A binder for this site had to cover a greasy, mostly helical surface while also satisfying the histidines, arginines and aspartate around it, since polar groups are costly to bury without partners. The target was an RNA polymerase sigma factor 70 region 4 type 2 domain-containing protein from Sphingobium, and the binder was a nanobody. Every structure and effect on binding here was a computed estimate, presumably sensible but never measured.

Target sequence: MTHDPHAAARQRYRAALAGLPAIPRIVFLLHSLDCLNYEQIAFRIGEDVGAVERHFATALKHLVREIDGPSQ

Starting nanobody: EVQLLESGGGLVQPGGSLRLSCAASGFNSRNEFEYWVRQAPGKGPEWVSTILGLRGNIYYADSVKGRFTISRDNSKNTLYLQMNSLRAEDTAVYYCAKIDFVREDAGLQYRGQGTLVTVSS

Predicted starting complex, target first:
């Protein structure tokens, strides 16, 4: 039996990530999982630090709406 | 077995202050994305503030910047939200939440039952 009792929660998170526009998604992952700071991310994506901060905020808003919102 | 318990809500006048607490049990929050989310009557959830557990990076929604402060006390495994200069539009049920970024548990989310903050004159 390979049943995973948390599979729905993980799928919801993956779906929320997939629903992000590409740049906010990349910024979120680079900052959160790869632990890059805003300056390192800005250099990699060719944008200023303020833009990186706004992309990260966009990702946070989206993820909270999708993960903490109604399940319908 | 993870439990989150919010406290500190109540009725307060505009311009007032409250401090919300979120006591966690059953895990180490160093590797979690920890956040406050609020939900006003008839509205969807609104992200308020985030702290990245291990690194301590802090982020705020534009609507609360300069008025709210998120913090943690790792010795008590407790997350705080200091809310100053409260406005009527801050009226909501406030939830603390954690989502685990660790590969094995990526996407697993925990949320408390909420604490009501009412800002009214």
């Amino acid at each position: 039996m390979t049943h995973d009792p948390h599979a729905a929660a993980r799928q919801r998170y993956r779906a929320a990530l997939a629903g992000l526009p590409a740049i906010p998604r990349i910024v979120f992952l680079l900052h959160s999982l790869d632990c890059l700071n805003y300056e390192q991310i800005a250099f990699r994506i060719g944008e200023d630090v303020g833009a990186v901060e706004r992309h990260f905020a966009t990702a946070l808003k989206h993820l909270v709406r999708e993960i903490d919102g109604p399940s319908q | 077995e993870v439990q989150l318990l919010e406290s500190g809500g109540g009725l307060v006048q505009p311009g007032g202050s409250l401090r919300l607490s979120c006591a966690a049990s059953g895990f180490n929050s160093r590797n979690e994305f920890e956040y406050w989310v609020r939900q006003a009557p008839g509205k969807g959830p609104e992200w308020v503030s985030t702290i990245l557990g291990l690194r301590g990076n802090i982020y705020y929604a534009d609507s609360v910047k300069g008025r709210f402060t998120i913090s943690r006390d790792n010795s008590k495994n407790t997350l705080y939200l200091q809310m100053n200069s409260l406005r009527a539009e801050d009226t909501a049920v406030y939830y603390c939440a954690k989502i685990d970024f660790v590969r094995e548990d990526a996407g697993l989310q925990y949320r408390g039952q909420g604490t009501l903050v009412t800002v009214s004159s």

Numbering ran sequentially along each chain, without an antibody scheme. In the starting model, the binder's F33 and Y35 in CDR1, Y59 in CDR2, and framework V37 and W47 covered a strip formed by target F56, L60 and V64. The binder's Y35, Q109 and R111 hydrogen-bonded to target D68, while CDR3 reached across to target Y13. Each trial applied its edits to the running best, initially this design.

Trial 1 was N57→T + G107→A + Q109→H. N57 in CDR2 had grazed target H31. In CDR3, G107 had skimmed target A9, R10 and Y13, while Q109 had rested on target I67 and hydrogen-bonded to D68. Predicted affinity fell sharply. The variant could not be placed reliably on the target, so no lost contact or single edit could be blamed.

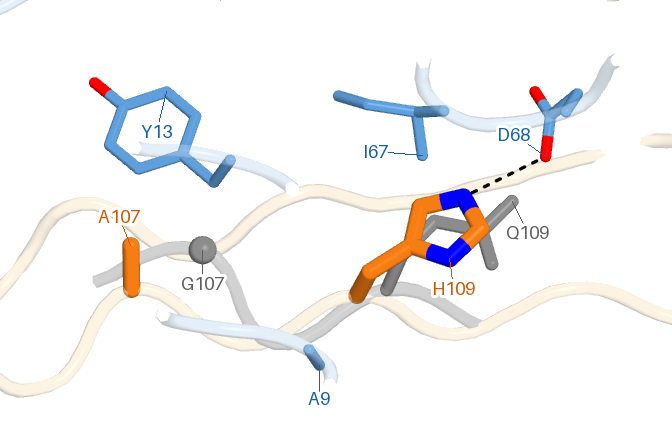
Q109→H and G107→A, with old side chains in gray, new ones in orange, and target A9, Y13, I67 and D68 in blue. Here and below, any dashes link polar atoms that lie close in one sampled model; some don't hold up in repeat predictions, and the text doesn't count them.

Trial 2, A106→S + G107→A, changed CDR3 neighbors that had both brushed target R10 and Y13. The modelled interaction got weaker, and no dependable pose emerged. Glycine allows backbone angles that other residues resist, so even these small additions may have disturbed the loop's shape.

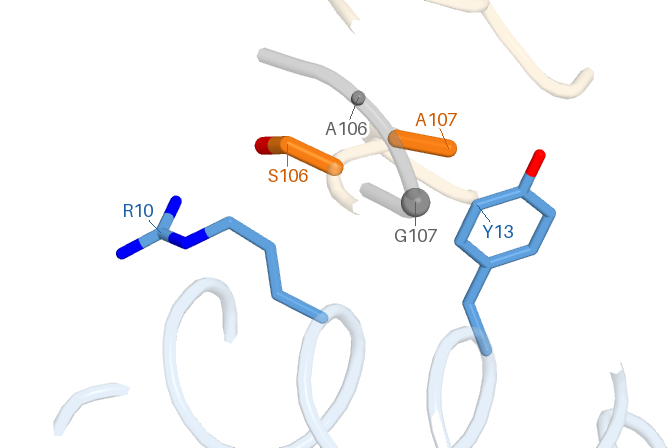
G107→A and A106→S beside target R10 and Y13.

Trial 3 made L52→F + Y59→R in CDR2. L52 had only grazed target H31, whereas Y59 had hydrogen-bonded to it and lain against target F56 and L60. The variant came out far behind in the prediction, with its placement uncertain. Tyrosine offers a ring to nonpolar neighbors and a hydroxyl to histidine, a combination arginine probably matched poorly, although crowding by the new phenylalanine was also possible.

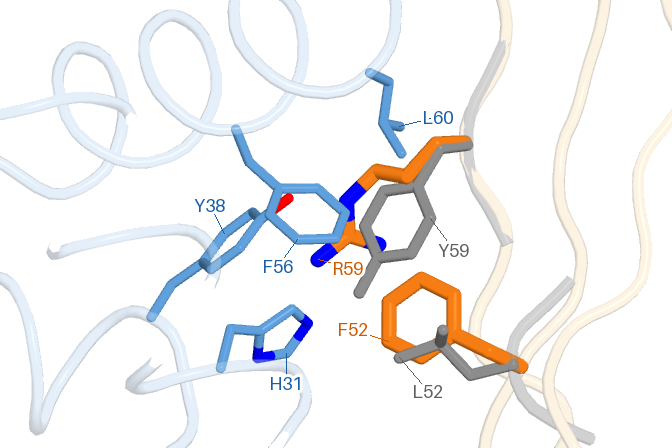
Y59→R and L52→F near target H31, Y38, F56 and L60, with the variant laid onto the earlier design's pose.

Trial 4 combined F101→G + G107→M + L108→Y in CDR3. F101 had nestled among target Y13, F28, S32 and L33, G107 had skimmed the helix bearing target R10, and L108 had leaned on target H6. Predicted binding was weaker. No trustworthy complex resulted, perhaps because removing a ring and adding bulk farther along reshaped the loop.

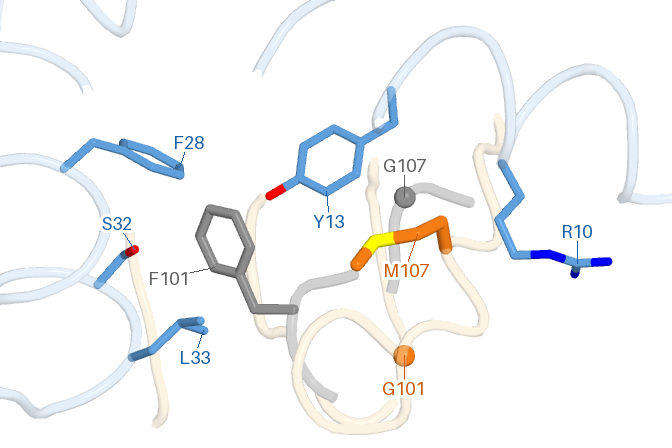
G107→M and F101→G with target R10, Y13, F28, S32 and L33.

In trial 5, T50→L + L52→M replaced CDR2 residues that had made glancing contact with target L60 and H31, respectively. The modelled interaction got much weaker, leaving no reliable pose. A light contact does not guarantee spare room, and leucine may have been too large for the threonine's place, though the methionine could also have contributed.

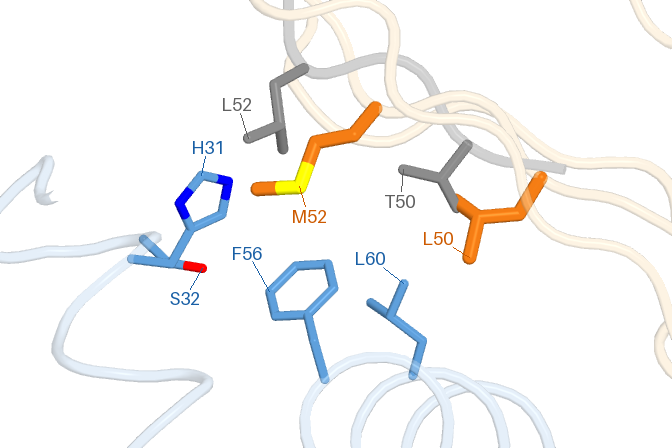
L52→M and T50→L near target H31, S32, F56 and L60.

Trial 6, F101→V + L108→N, altered the CDR3 ring lying among target Y13, F28, S32 and L33, and the leucine against target H6. Predicted affinity was essentially unchanged, and the starting design remained the running best. V101 retained only target Y13, while N108 met target H6 and hydrogen-bonded to R10. The binder's I99 also reached target I67. These gains may have offset the lost packing.

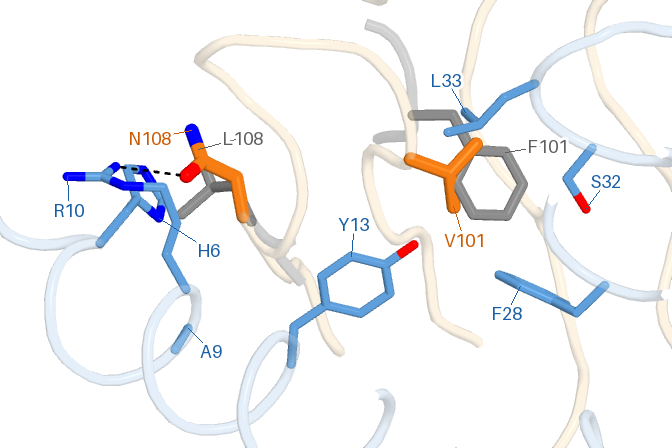
F101→V and L108→N among target H6, R10, Y13, F28, S32 and L33.

Trial 7 was Y59→S + Q109→I. Y59 had hydrogen-bonded to target H31 while covering F56 and L60, and Q109 had bonded to target D68 beside I67. This variant came out behind in the prediction and had no convincing placement. Serine probably could not span the tyrosine's distance, and an isoleucine side chain cannot donate a hydrogen bond, so either edit could have hurt.

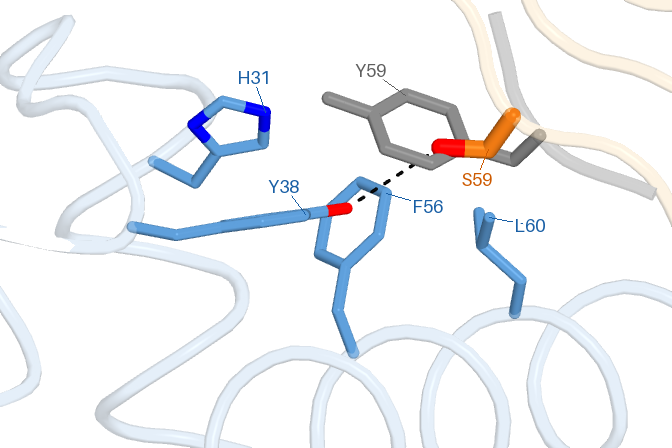
Y59→S facing target H31, Y38, F56 and L60.

Trial 8 paired L52→D + A106→V. L52 in CDR2 had brushed target H31, and A106 in CDR3 had brushed target R10 and Y13. Predicted binding was far weaker. With the pose unresolved, a partly buried charge and a crowded loop were only possible explanations.

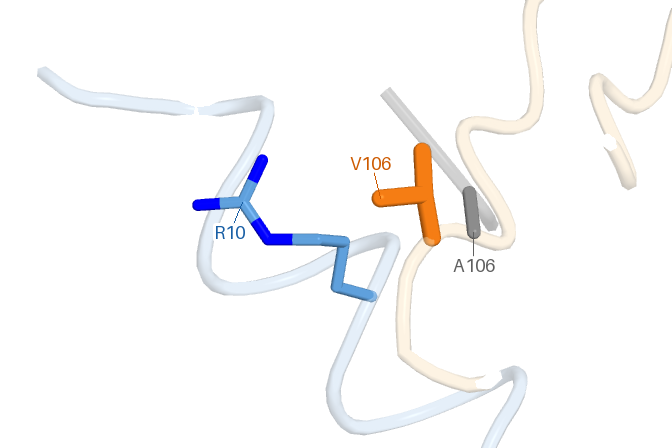
A106→V next to target R10.

Trial 9 introduced Y35→R + I99→L + Q109→N. Y35 in CDR1 and Q109 in CDR3 had both hydrogen-bonded to target D68, while touching target V64 and I67, respectively. I99 had rested on target Y13. The variant came out about level in the prediction and was not kept. R35 formed a salt bridge with target D68 but gave up V64, L99 stayed on target Y13, and N109 bonded to target D68 and the backbone of I67. Elsewhere, binder L52 gained packing and binder R55 lost a hydrogen bond, so the exchanges seemingly balanced.

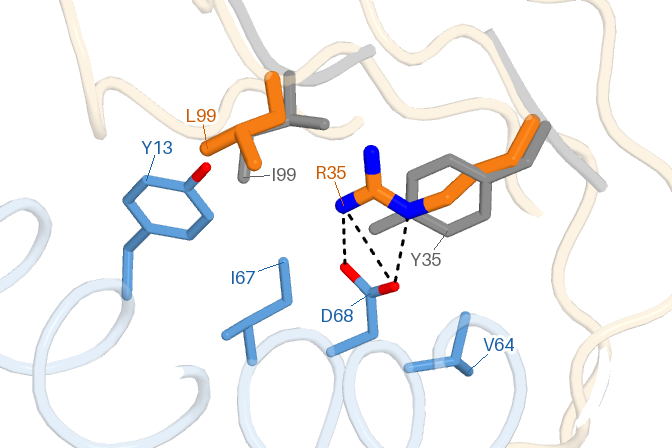
Y35→R and I99→L with target Y13, V64, I67 and D68.

Trial 10, A106→N + G107→A, returned to the small CDR3 residues that had skimmed target R10 and Y13. Predicted affinity dropped steeply, and no credible pose was found. The pattern suggested that this stretch needed small residues, although neither position had been changed alone.

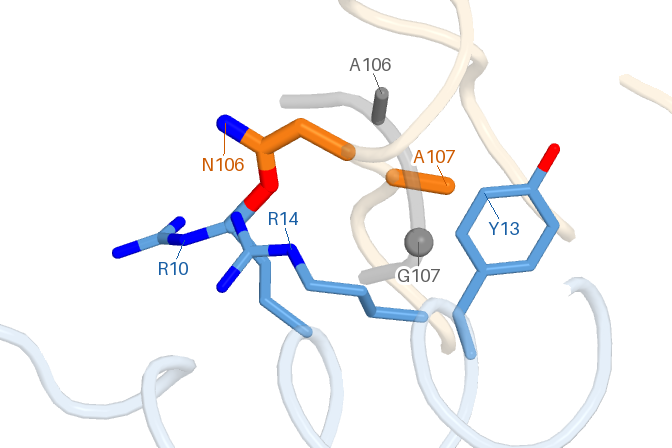
A106→N and G107→A beside target R10, Y13 and R14.

Trial 11 made F101→L + D105→Y + Q109→H in CDR3. F101 had sat among target Y13, F28, S32 and L33, D105 had lacked a lasting partner, and Q109 had engaged target I67 and D68. The modelled interaction got stronger, and this became the running best. L101 only grazed the ring's former neighbors, Y105 found no steady contact, and H109 preserved the glutamine's packing and hydrogen bond. Binder I99 and L108 newly reached target I67 and R10, respectively, so the loop may have settled more snugly. No single edit could take the credit, but H109, also present in trial 1, was evidently tolerable in this company.

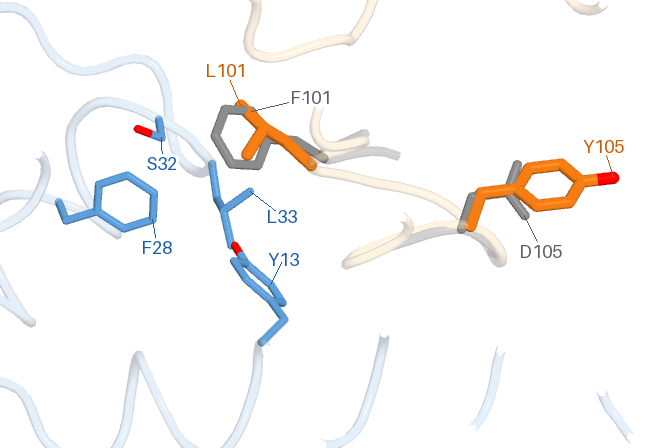
F101→L and D105→Y with target Y13, F28, S32 and L33.

Trial 12 applied R55→S + L108→N to that new design. R55 in CDR2 had hydrogen-bonded to the backbone of target H31 and touched C35, while L108 had lain against target H6 and R10. Predicted affinity fell. S55 held no steady contact, N108 kept target H6 and bonded to R10, and binder Y110 reached target H6, but binder I99 left target I67. Since N108 had appeared in a neutral trial, losing the arginine's reach was the likelier cause, though an unproven one.

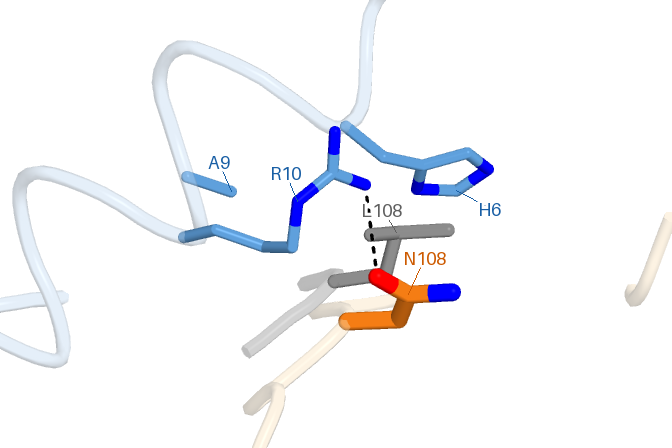
L108→N near target H6, A9 and R10.

Trial 13 was Y35→R + Y110→Q. Y35 had covered target V64 and hydrogen-bonded to D68, while Y110 in CDR3 had just reached target H6. Predicted binding was weaker. R35 again traded target V64 for a salt bridge with D68, and Q110 had no stable partner. Binder L52 gained target F56, but binder W47 lost target K61, and binder R55 and H109 lost their hydrogen bonds. Set beside trial 9, this suggested that the value of the salt bridge depended on its surroundings.

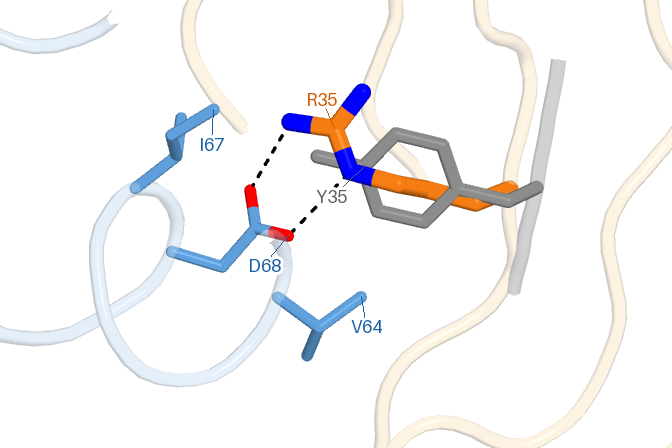
Y35→R facing target V64, I67 and D68.

In trial 14, T50→F + V102→I changed a CDR2 residue that had grazed target L60 and a CDR3 residue without steady contact. The design came out far behind in the prediction, with no reliable placement. As in trial 5, extra bulk at binder position 50 may have kept the surfaces apart.

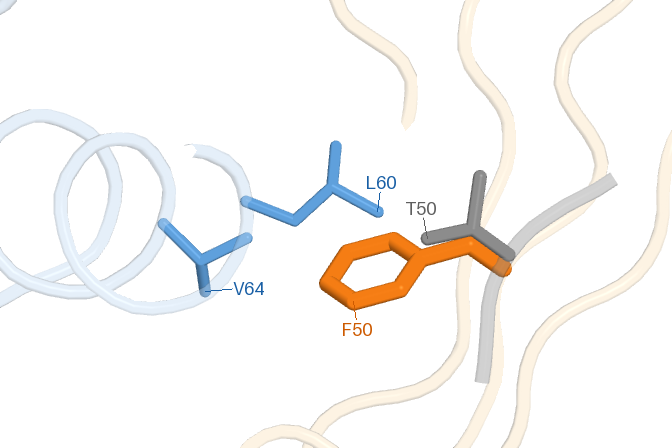
T50→F near target L60 and V64.

Trial 15 spanned all three loops with F33→L + T50→R + I99→R. F33 had pressed on target L60, T50 had brushed it, and I99 had touched target Y13 and I67. The modelled interaction got far weaker, and the pose was uncertain. Placing arginines against these largely nonpolar partners probably carried a desolvation cost, perhaps compounded by the missing ring.

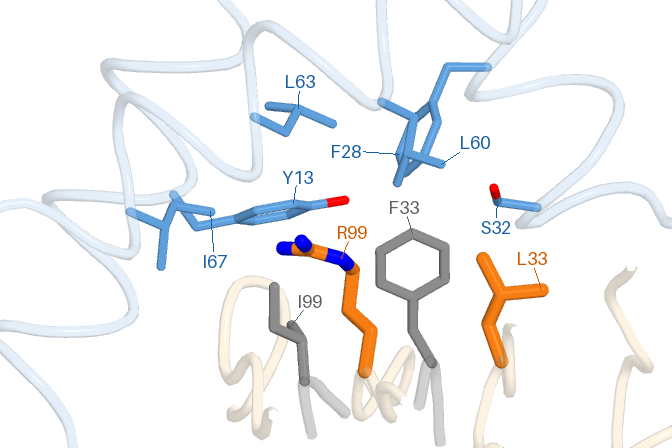
I99→R and F33→L among target Y13, F28, S32, L60, L63 and I67.

Trial 16, L108→Q + H109→F, replaced the CDR3 leucine lying on target H6 and R10 and the histidine that had touched target I67 and bonded to D68. Predicted affinity fell a long way. Q108 retained only target H6, and F109 lay against target I67 and D68 without a hydrogen bond. Binder P45 and R111 also lost their holds on target D68, and binder R55 its bond to target H31. Covering a carboxylate with a nonpolar ring plausibly accounted for part of the loss.

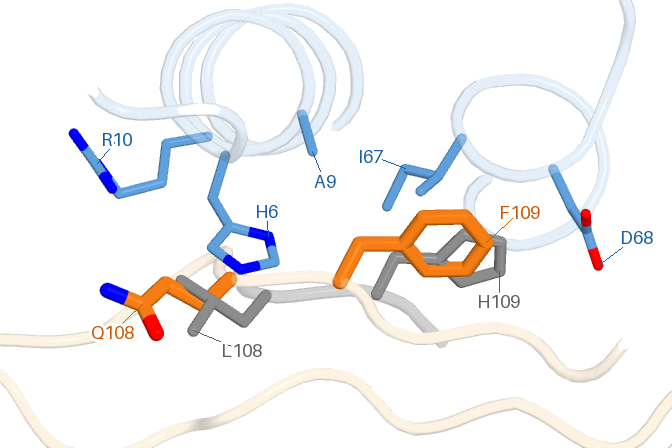
H109→F and L108→Q with target H6, A9, R10, I67 and D68.

Trial 17 made I99→L + E104→R in CDR3. I99 had lain against target Y13 and I67, and E104 had lightly touched target R10. The variant came out ahead in the prediction and became the running best. L99 kept both partners, R104 made a backbone hydrogen bond to target R10, and binder L101 settled onto target Y13. Charge pairing could not explain a gain from replacing glutamate with arginine near another arginine. A better-seated loop seemed more likely, and either edit could have produced it.

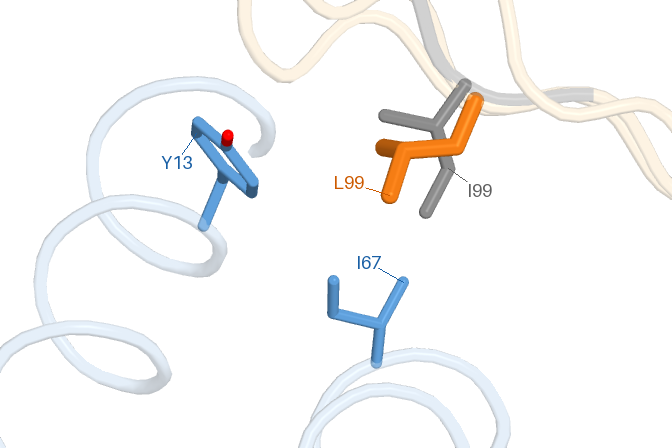
I99→L beside target Y13 and I67.

Trial 18 was N31→Y + A106→D. The binder's N31 in CDR1 had lacked a steady contact, while A106 by now rested on target Y13. Predicted binding was weaker, so neither edit was kept. Y31 reached target L33, and D106 exchanged target Y13 for a salt bridge with R10. Binder F33 gained target S32 and F56, and binder L101 gained target L33. The added contacts did not explain the decline, though an exposed salt bridge may have been poor compensation for the alanine's close fit.

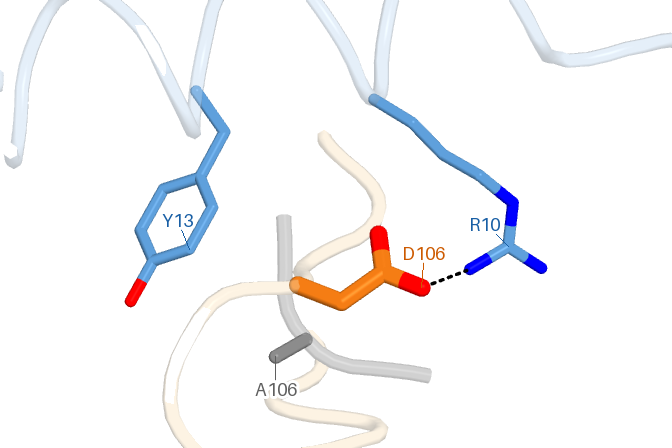
A106→D near target R10 and Y13, with the old binder laid onto the new pose.

The best design overall came from trial 17 and carried I99→L + F101→L + E104→R + D105→Y + Q109→H, all in CDR3. Its predicted binding was far stronger than that of the starting design, and its interface was modelled with moderate confidence.

Final nanobody: EVQLLESGGGLVQPGGSLRLSCAASGFNSRNEFEYWVRQAPGKGPEWVSTILGLRGNIYYADSVKGRFTISRDNSKNTLYLQMNSLRAEDTAVYYCAKLDLVRRYAGLHYRGQGTLVTVSS

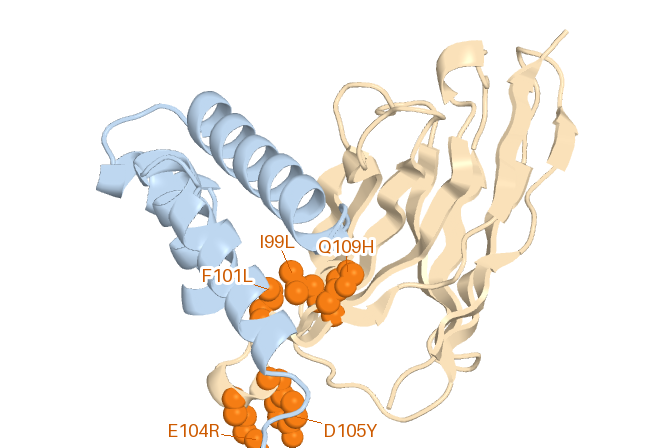
The whole final complex, with the target in pale blue, the binder in pale orange, and side chains that differ from the start as orange spheres.

Taken together, the predictions favored an aromatic and aliphatic face, made of binder F33, Y35, V37, W47 and Y59, over target F28, F56, L60 and V64. Polar anchors flanked it. Binder R55 and Y59 bonded to target H31, binder K65 paired with target E53, and binder Y35, H109 and R111 bonded to the side chain or backbone of target D68. The framework residues were never varied, so their importance was inferred from contacts alone. In CDR3, the favored arrangement put leucines at 99 and 101 against target Y13, another at 108 against target H6 and R10, and an arginine at 104 with a backbone bond to target R10. Binder position 109 appeared to need a hydrogen-bond donor, with glutamine, asparagine and histidine each serving in some design.

Because edits always came in groups, the warnings were tentative. The predictions disfavored designs that enlarged binder T50, A106 or G107, replaced L52 or Y59, shortened R55, put a charge at 99, or made 109 nonpolar. They favored close nonpolar packing with the surrounding hydrogen bonds intact over new salt bridges bought at the expense of that fit.